Biochemist: The target is an HPr-rel-A system PqqD family peptide chaperone from Haliea.

Target sequence: MMHGWQLTSHDTLILEEVGDCVAVYSSATGETHLLDALPAEVLSCLSSGACLTHLELAVAVAEVADEPWENWQPQVCNVLERLASMQLVERFAR

Starting minibinder: MTFAELVRENINEFMRKNGMKLLPELGGFKALSENAVRIVFEVDGRIVRAYLSGDNDIVTFKIEPDEPAPDNERVRRELGFLFWRFARKIGQ

Predicted starting complex, target first:
Amino acid sequence: MMHGWQLTSHDTLILEEVGDCVAVYSSATGETHLLDALPAEVLSCLSSGACLTHLELAVAVAEVADEPWENWQPQVCNVLERLASMQLVERFAR
Amino acid sequence: MTFAELVRENINEFMRKNGMKLLPELGGFKALSENAVRIVFEVDGRIVRAYLSGDNDIVTFKIEPDEPAPDNERVRRELGFLFWRFARKIGQ
């Protein structure tokens, strides 16, 4: 079974792109996060409200990096778990 | 050099430049791990107890939940961005 990922509830997050980074304030946790590199790109891909699998995210990241998407799967999975632990993204069965 | 060591090396100047004062009598600065610190300081007559962490490509700032205030969320967000810029600068 492949899981989809999306941003946690739209009403709890304030996102702001700052240069190559994404700044996120969560009213649910009261935390402010600055995301760079892969975490920033993953969150940016989801900012439209899209629900994407880790494979779809790996493809999107790979296009930006101009690399084979297979190389990005483990790193994207790791980033998604980290973002979920911070209550920034949620997963569900698709 | 660890994230906590970098913060220790730079926190006093950062506080001074931004009109903030570490409060050693209330804990001041304490490294919680190589990647996380607790900071107790005064700004605009308020005591703020906060956590700052940095690991890989993510920096997180959180004020301890003490008491609600009418504009507490906006203050949290603004302080978060201030500390984020500090953390980014010292990490370069």

Structural biologist: Every structure and binding effect we discuss is computed, and none is measured.

Biochemist: Suppose the binder carries T60→Y + F81→H. Does it become a poorer binder?

Structural biologist: Its strand residue T60 touches target E31 and hydrogen-bonds to target H33, while its helix residue F81 rests on target A23. Yes, it is predicted to be far poorer. No reliable complex emerges, so I can't blame either substitution alone. The start remains the incumbent, our best design so far.

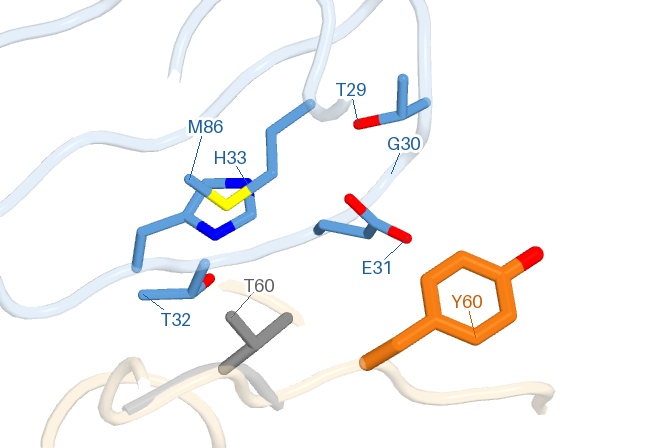
T60→Y overlaid on the earlier pose, with the old side chain gray, the new one orange, and target residues including E31 and H33 blue. The close-ups each come from a single predicted structure, whose polar contacts are dashed; a bond that most other predictions lack is treated as absent in the text.

Biochemist: What is the verdict on D57→G + V59→P: tighter, looser or the same?

Structural biologist: Binder D57 and V59 form backbone hydrogen bonds with target D36 and L34, respectively. The prediction is looser, with no dependable pose. Proline lacks an amide hydrogen and glycine adds flexibility, so either might disturb that pairing.

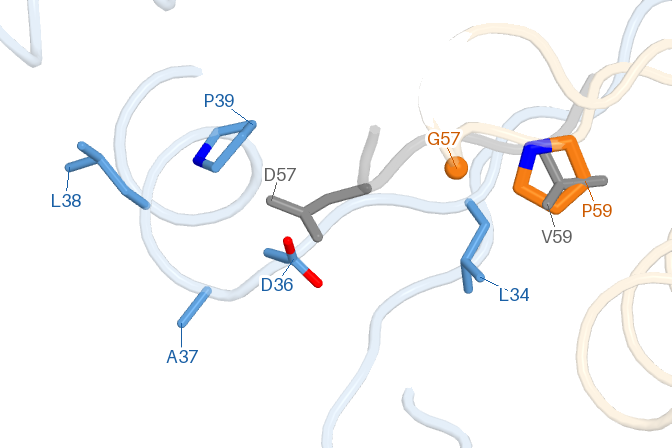
D57→G + V59→P near target L34, D36 and P39.

Biochemist: Does N56→E + K62→R make it bind better?

Structural biologist: Binder loop residue N56 has no stable partner, and strand residue K62 lies against target E31. Yes, predicted binding goes up, making this mutant the incumbent. R62 adds a salt bridge to target E31, while E56 finds no lasting contact. The bridge is a plausible cause, though the substitutions aren't separated.

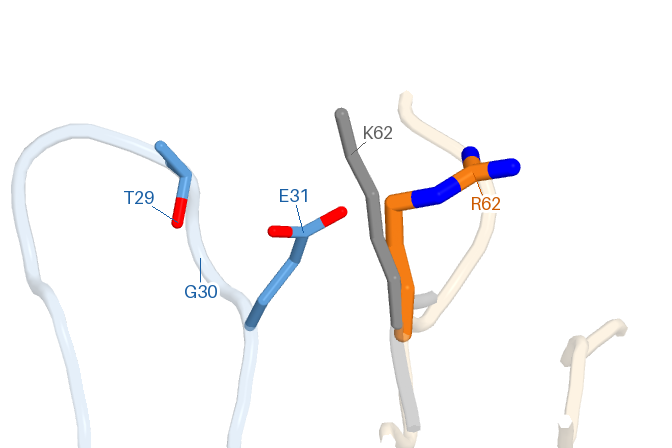
K62→R beside target T29, G30 and E31.

Biochemist: If we add D57→G + R85→K to that, is it a poorer binder?

Structural biologist: Binder D57 pairs with target D36 and touches target P39; R85, on the binder's helix, has no consistent contact. Yes, poorer in the model. G57 keeps the backbone bond but loses the side-chain packing, which may matter, and K85 stays unengaged.

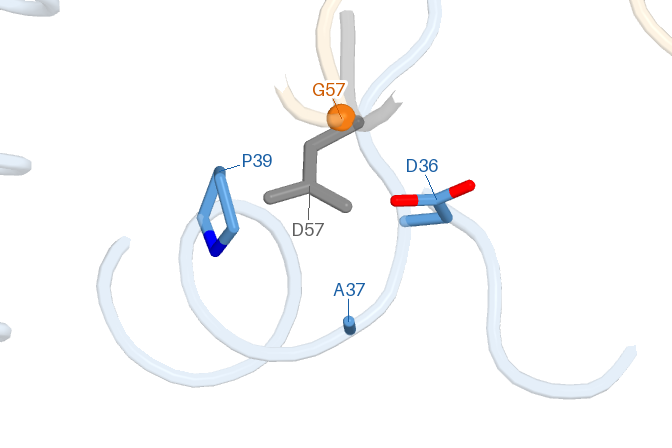
D57→G with target D36, A37 and P39.

Biochemist: And your verdict on D57→G + E73→D?

Structural biologist: Alongside the same loop change, this shortens binder E73, a helix residue resting on target Y25. Looser, as computed. D73 hydrogen-bonds to that tyrosine, but G57 again loses target P39. The glycine recurs in three poorer mutants, making it the likelier liability.

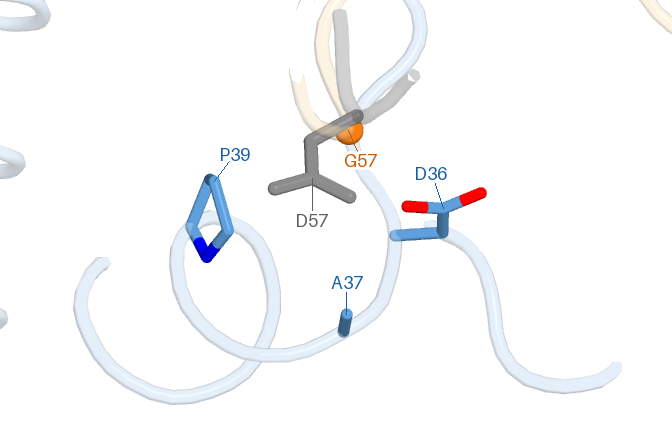
D57→G in this mutant, near target D36, A37 and P39.

Biochemist: Does R88→E improve binding?

Structural biologist: R88, on the binder's helix, only grazes target V18, C21 and L34. No, predicted binding stays about the same, and the incumbent stands. E88 just brushes target L34, so the reversed charge probably has little to act on.

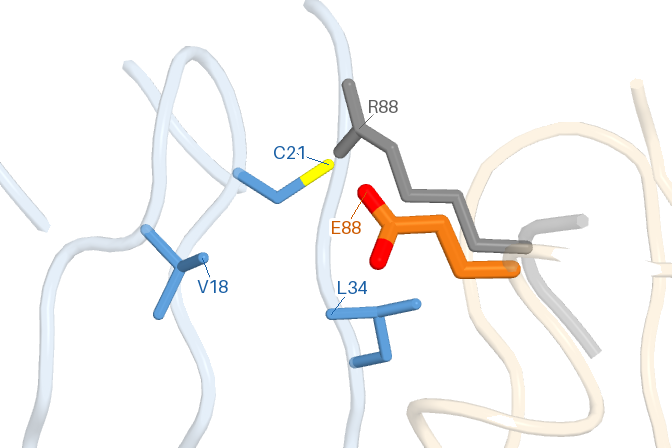
R88→E beside target V18, C21 and L34.

Biochemist: Suppose it has V59→S + E73→R. Is binding poorer?

Structural biologist: Binder V59 pairs with the backbone of target L34, and E73 meets target Y25. Yes, it is expected to be poorer. Both contacts survive the substitutions, so they don't explain the drop. Serine's weaker preference for strands might contribute.

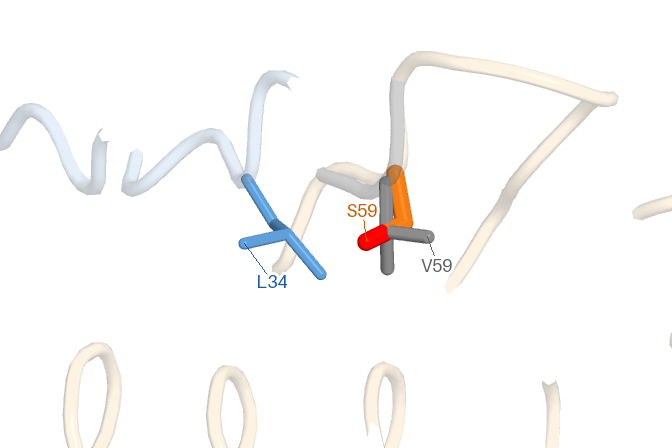
V59→S next to target L34.

Biochemist: Tighter, looser or the same with R88→K?

Structural biologist: This replaces the arginine that skims target V18, C21 and L34. About the same, by prediction, so it isn't kept. K88 forms a salt bridge with target D36, perhaps offset by the helix losing contact with target I14 and A23.

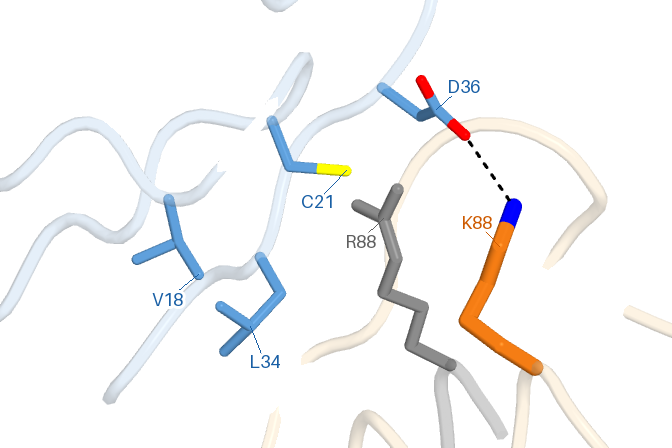
R88→K with target V18, C21, L34 and D36.

Biochemist: Does F61→I + R88→H bind better?

Structural biologist: Binder F61 pairs with target T32 through its backbone, and R88 has only those glancing contacts. Yes, predicted binding rises greatly, and this becomes the incumbent. I61 keeps the pairing and also packs against target T32, while H88 settles on target C21 and L34. Binder E73 gains a hydrogen bond to target Y25. Both new side chains may fit more snugly, but I can't divide the credit.

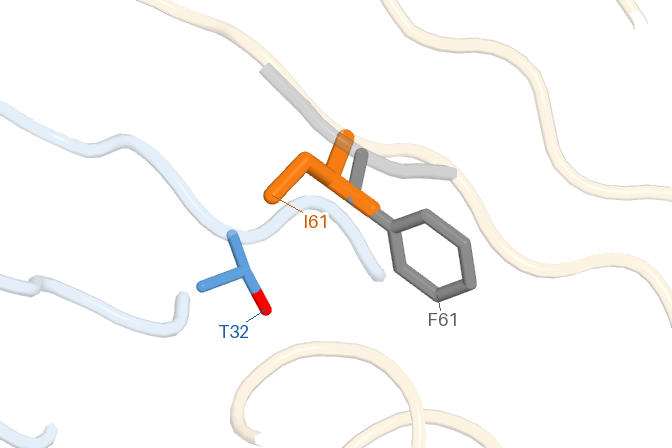
F61→I beside target T32.

Biochemist: Would I58→F + I61→T make that incumbent poorer?

Structural biologist: Binder strand residue I58 nestles among target L35, P39, R82 and M86, and I61 sits on target T32. Yes, far poorer in the prediction, with no trustworthy pose. Phenylalanine may crowd the pocket, and threonine offers less nonpolar surface, but both explanations are inferences.

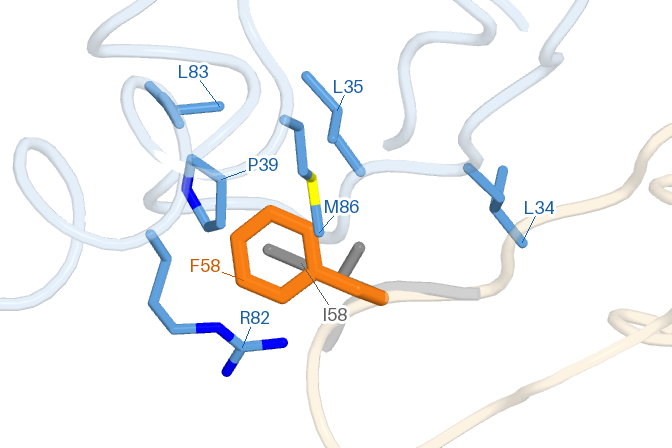
I58→F among target L35, P39, R82 and M86.

Biochemist: What is your call on I61→V + R76→M?

Structural biologist: Binder I61 packs against target T32, while helix residue R76 skims target Y25, G30 and T32. Much looser, the model says. V61 retains the backbone bond without the packing, and M76 remains peripheral. Isoleucine's extra carbon may matter, although losing the arginine could too.

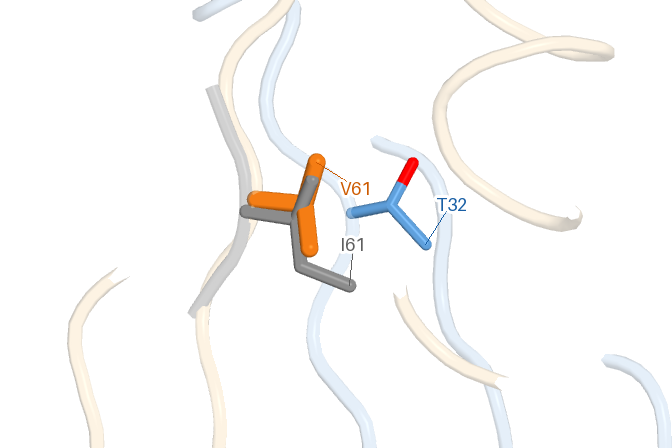
I61→V next to target T32.

Biochemist: Does E73→R + G80→L help?

Structural biologist: Binder E73 hydrogen-bonds to target Y25, and G80, on the same helix, scarcely reaches target T32. No, predicted binding is far worse. R73 loses the tyrosine. L80 contacts target T32, but binder I58, V59 and I61 each lose packing, suggesting that the added bulk displaces the strand.

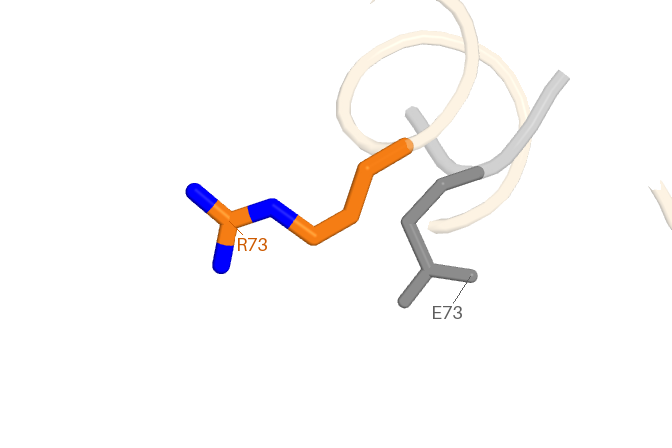
E73→R with the old binder overlaid on the new pose and no target residue near enough to draw.

Biochemist: Suppose R76→H + R77→F is present. A poorer binder?

Structural biologist: Both helix arginines meet target Y25, R76 only lightly. Yes, far poorer as modelled. H76 packs against that tyrosine and F77 against target E16 and A23, yet binder E73 loses its hydrogen bond and I61 its packing with target T32. The new contacts seem to cost more useful ones.

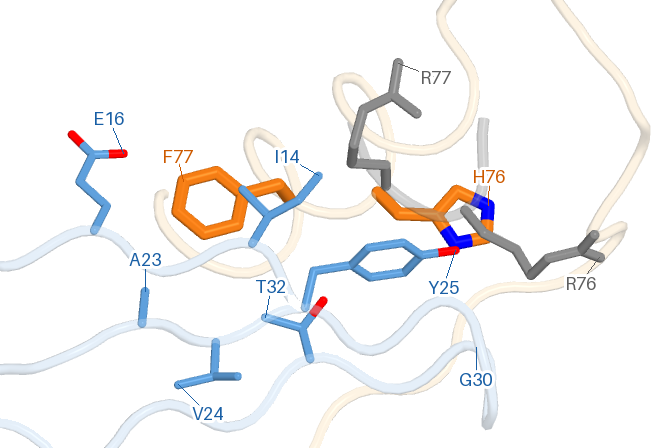
R76→H + R77→F near target E16, A23 and Y25.

Biochemist: Give me a verdict on I58→Q alone.

Structural biologist: I58 occupies the largely nonpolar pocket of target L35, P39, R82 and M86. Much looser is the prediction. Q58 retains only target M86, and neighbouring binder D57 loses its backbone bond. A polar amide is probably a poor match for this greasy site.

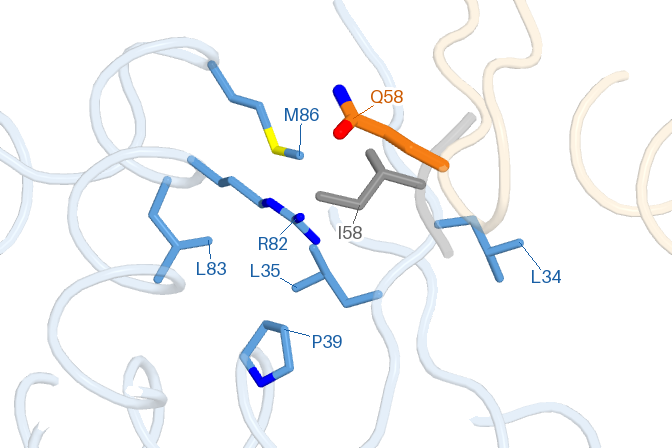
I58→Q among target L35, P39, R82 and M86.

Biochemist: Does I58→E bind better than the incumbent?

Structural biologist: The isoleucine's pocket includes a positive residue, target R82. No, computed binding is far worse. E58 makes a salt bridge with that arginine but gives up the packing, and D57 again loses its bond to target D36. Charge pairing apparently can't replace hydrophobic burial here.

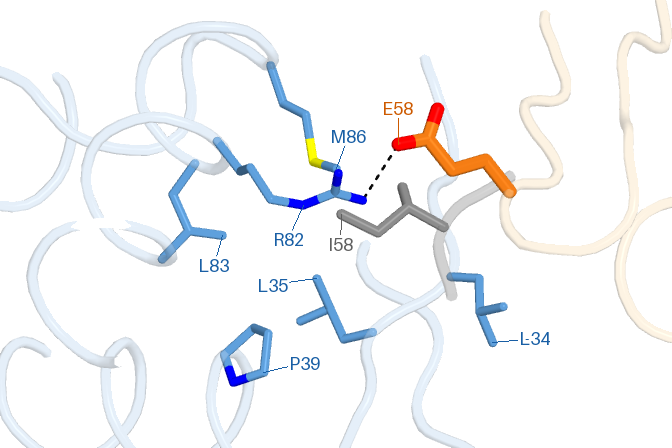
I58→E with target L35, P39, R82 and M86.

Biochemist: With E56→Q + E73→R, would binding be poorer?

Structural biologist: Binder E56 just brushes target D36, while E73 hydrogen-bonds to target Y25. Yes, far poorer by prediction. Q56 gains a hydrogen bond to target R82, but R73 hardly meets the tyrosine. Every mutant carrying R73 fares badly, which casts suspicion on it, though it never appears alone.

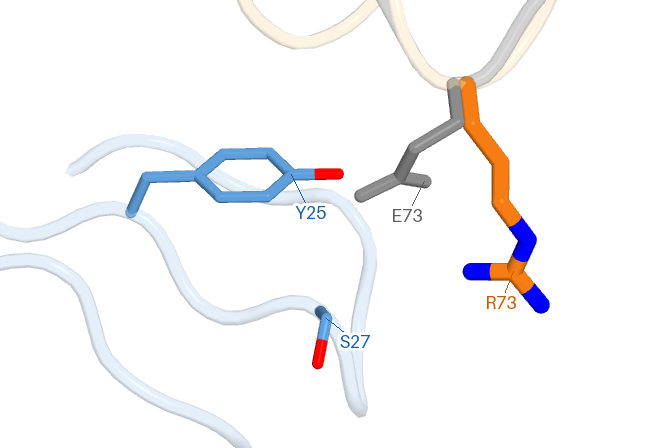
E73→R near target Y25 and S27.

Biochemist: Tighter, looser or unchanged for G80→L + F81→I?

Structural biologist: Binder G80 lies near target T32, and F81 spreads across target E16, A23, Y25 and T32. Far looser in the model. I81 holds none of those contacts steadily, and L80 meets target T32 while I61 loses its packing there. Removing the ring and crowding the strand could both hurt.

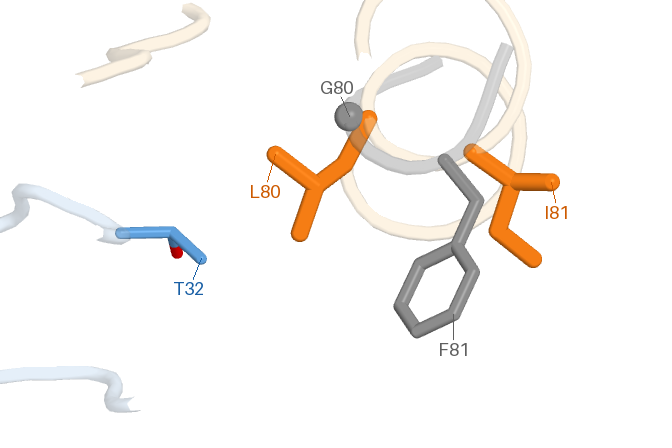
G80→L + F81→I near target T32, with the old binder overlaid on the new pose.

Biochemist: Does G80→D by itself improve binding?

Structural biologist: The glycine makes only faint contact with target T32. No, predicted binding falls. D80 hydrogen-bonds to that threonine, but binder V59 and I61 lose packing, just as with leucine. Since polar and nonpolar replacements share this effect, lack of room is the likely problem.

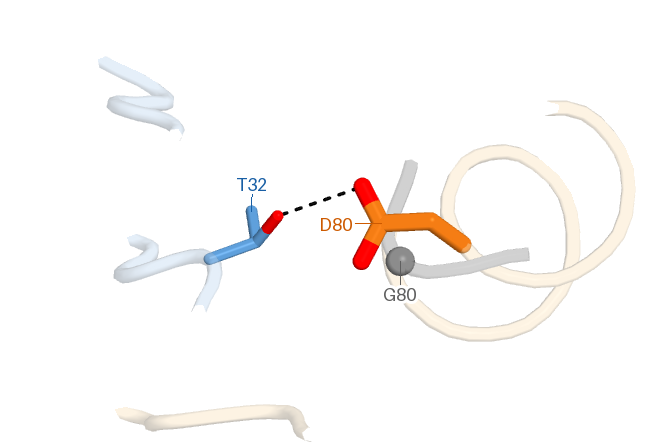
G80→D beside target T32.

Biochemist: Suppose we have W84→A. Is that a poorer binder?

Structural biologist: W84, on the binder's helix, covers target V18, A23 and L34. No, it is predicted to be a better one, and it becomes the incumbent. A84 only grazes target A23, T32 and L34, but binder F81 now reaches target I14, R85 meets target V18, and D57 forms a salt bridge with target R82. Removing the bulky ring may let the helix seat better.

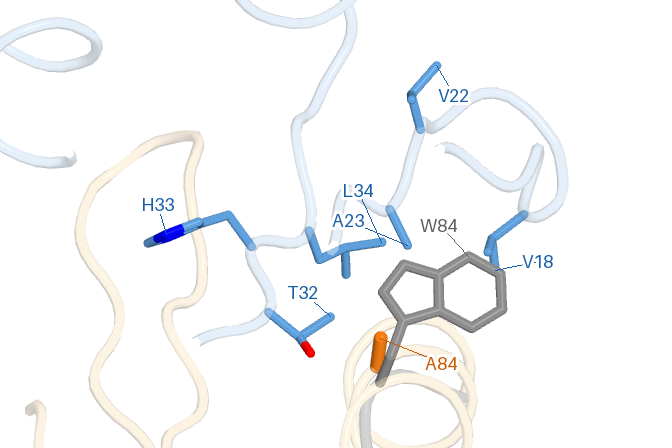
W84→A among target V18, A23, T32 and L34.

Biochemist: Which design ranks highest overall?

Structural biologist: The one carrying N56→E + F61→I + K62→R + W84→A + R88→H. It is predicted to bind far better than the start, with a confidently modelled interface.

Its sequence: MTFAELVRENINEFMRKNGMKLLPELGGFKALSENAVRIVFEVDGRIVRAYLSGDEDIVTIRIEPDEPAPDNERVRRELGFLFARFAHKIGQ

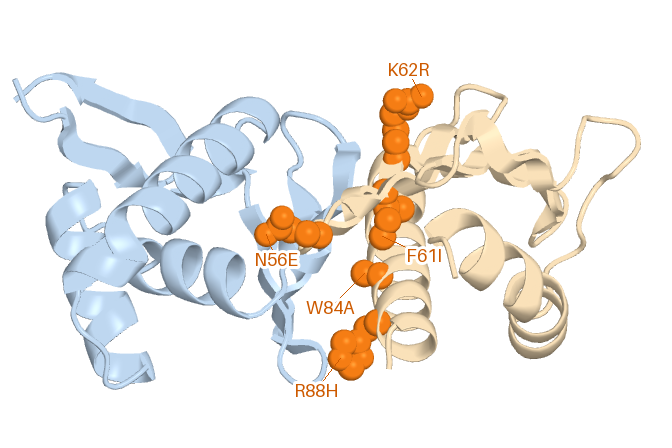
The whole final complex, with the target pale blue, the binder pale orange and side chains that differ from the start as orange spheres.

Biochemist: So what does this target want from a binder?

Structural biologist: The predictions favor backbone pairing from binder positions 57, 59 and 61 to target D36, L34 and T32. The clearest side-chain requirement is hydrophobic I58, against target L35, P39 and M86. Paired substitutions also suggest keeping D57, V59 and I61, with T60 bonding to target H33 and R62 beside target E31.

On the binder's helix, they favor small residues at 80 and 84. With less certainty, they support E73 hydrogen-bonding to target Y25, R77 resting on that same ring, aromatic F81 over target A23 and its neighbours, and H88 against target V18, C21 and L34.

They argue against polar residues at 58 and, more tentatively, glycine at 57, proline or serine at 59, and arginine at 73. A new hydrogen bond or salt bridge is unlikely to pay if it costs the strand its packing.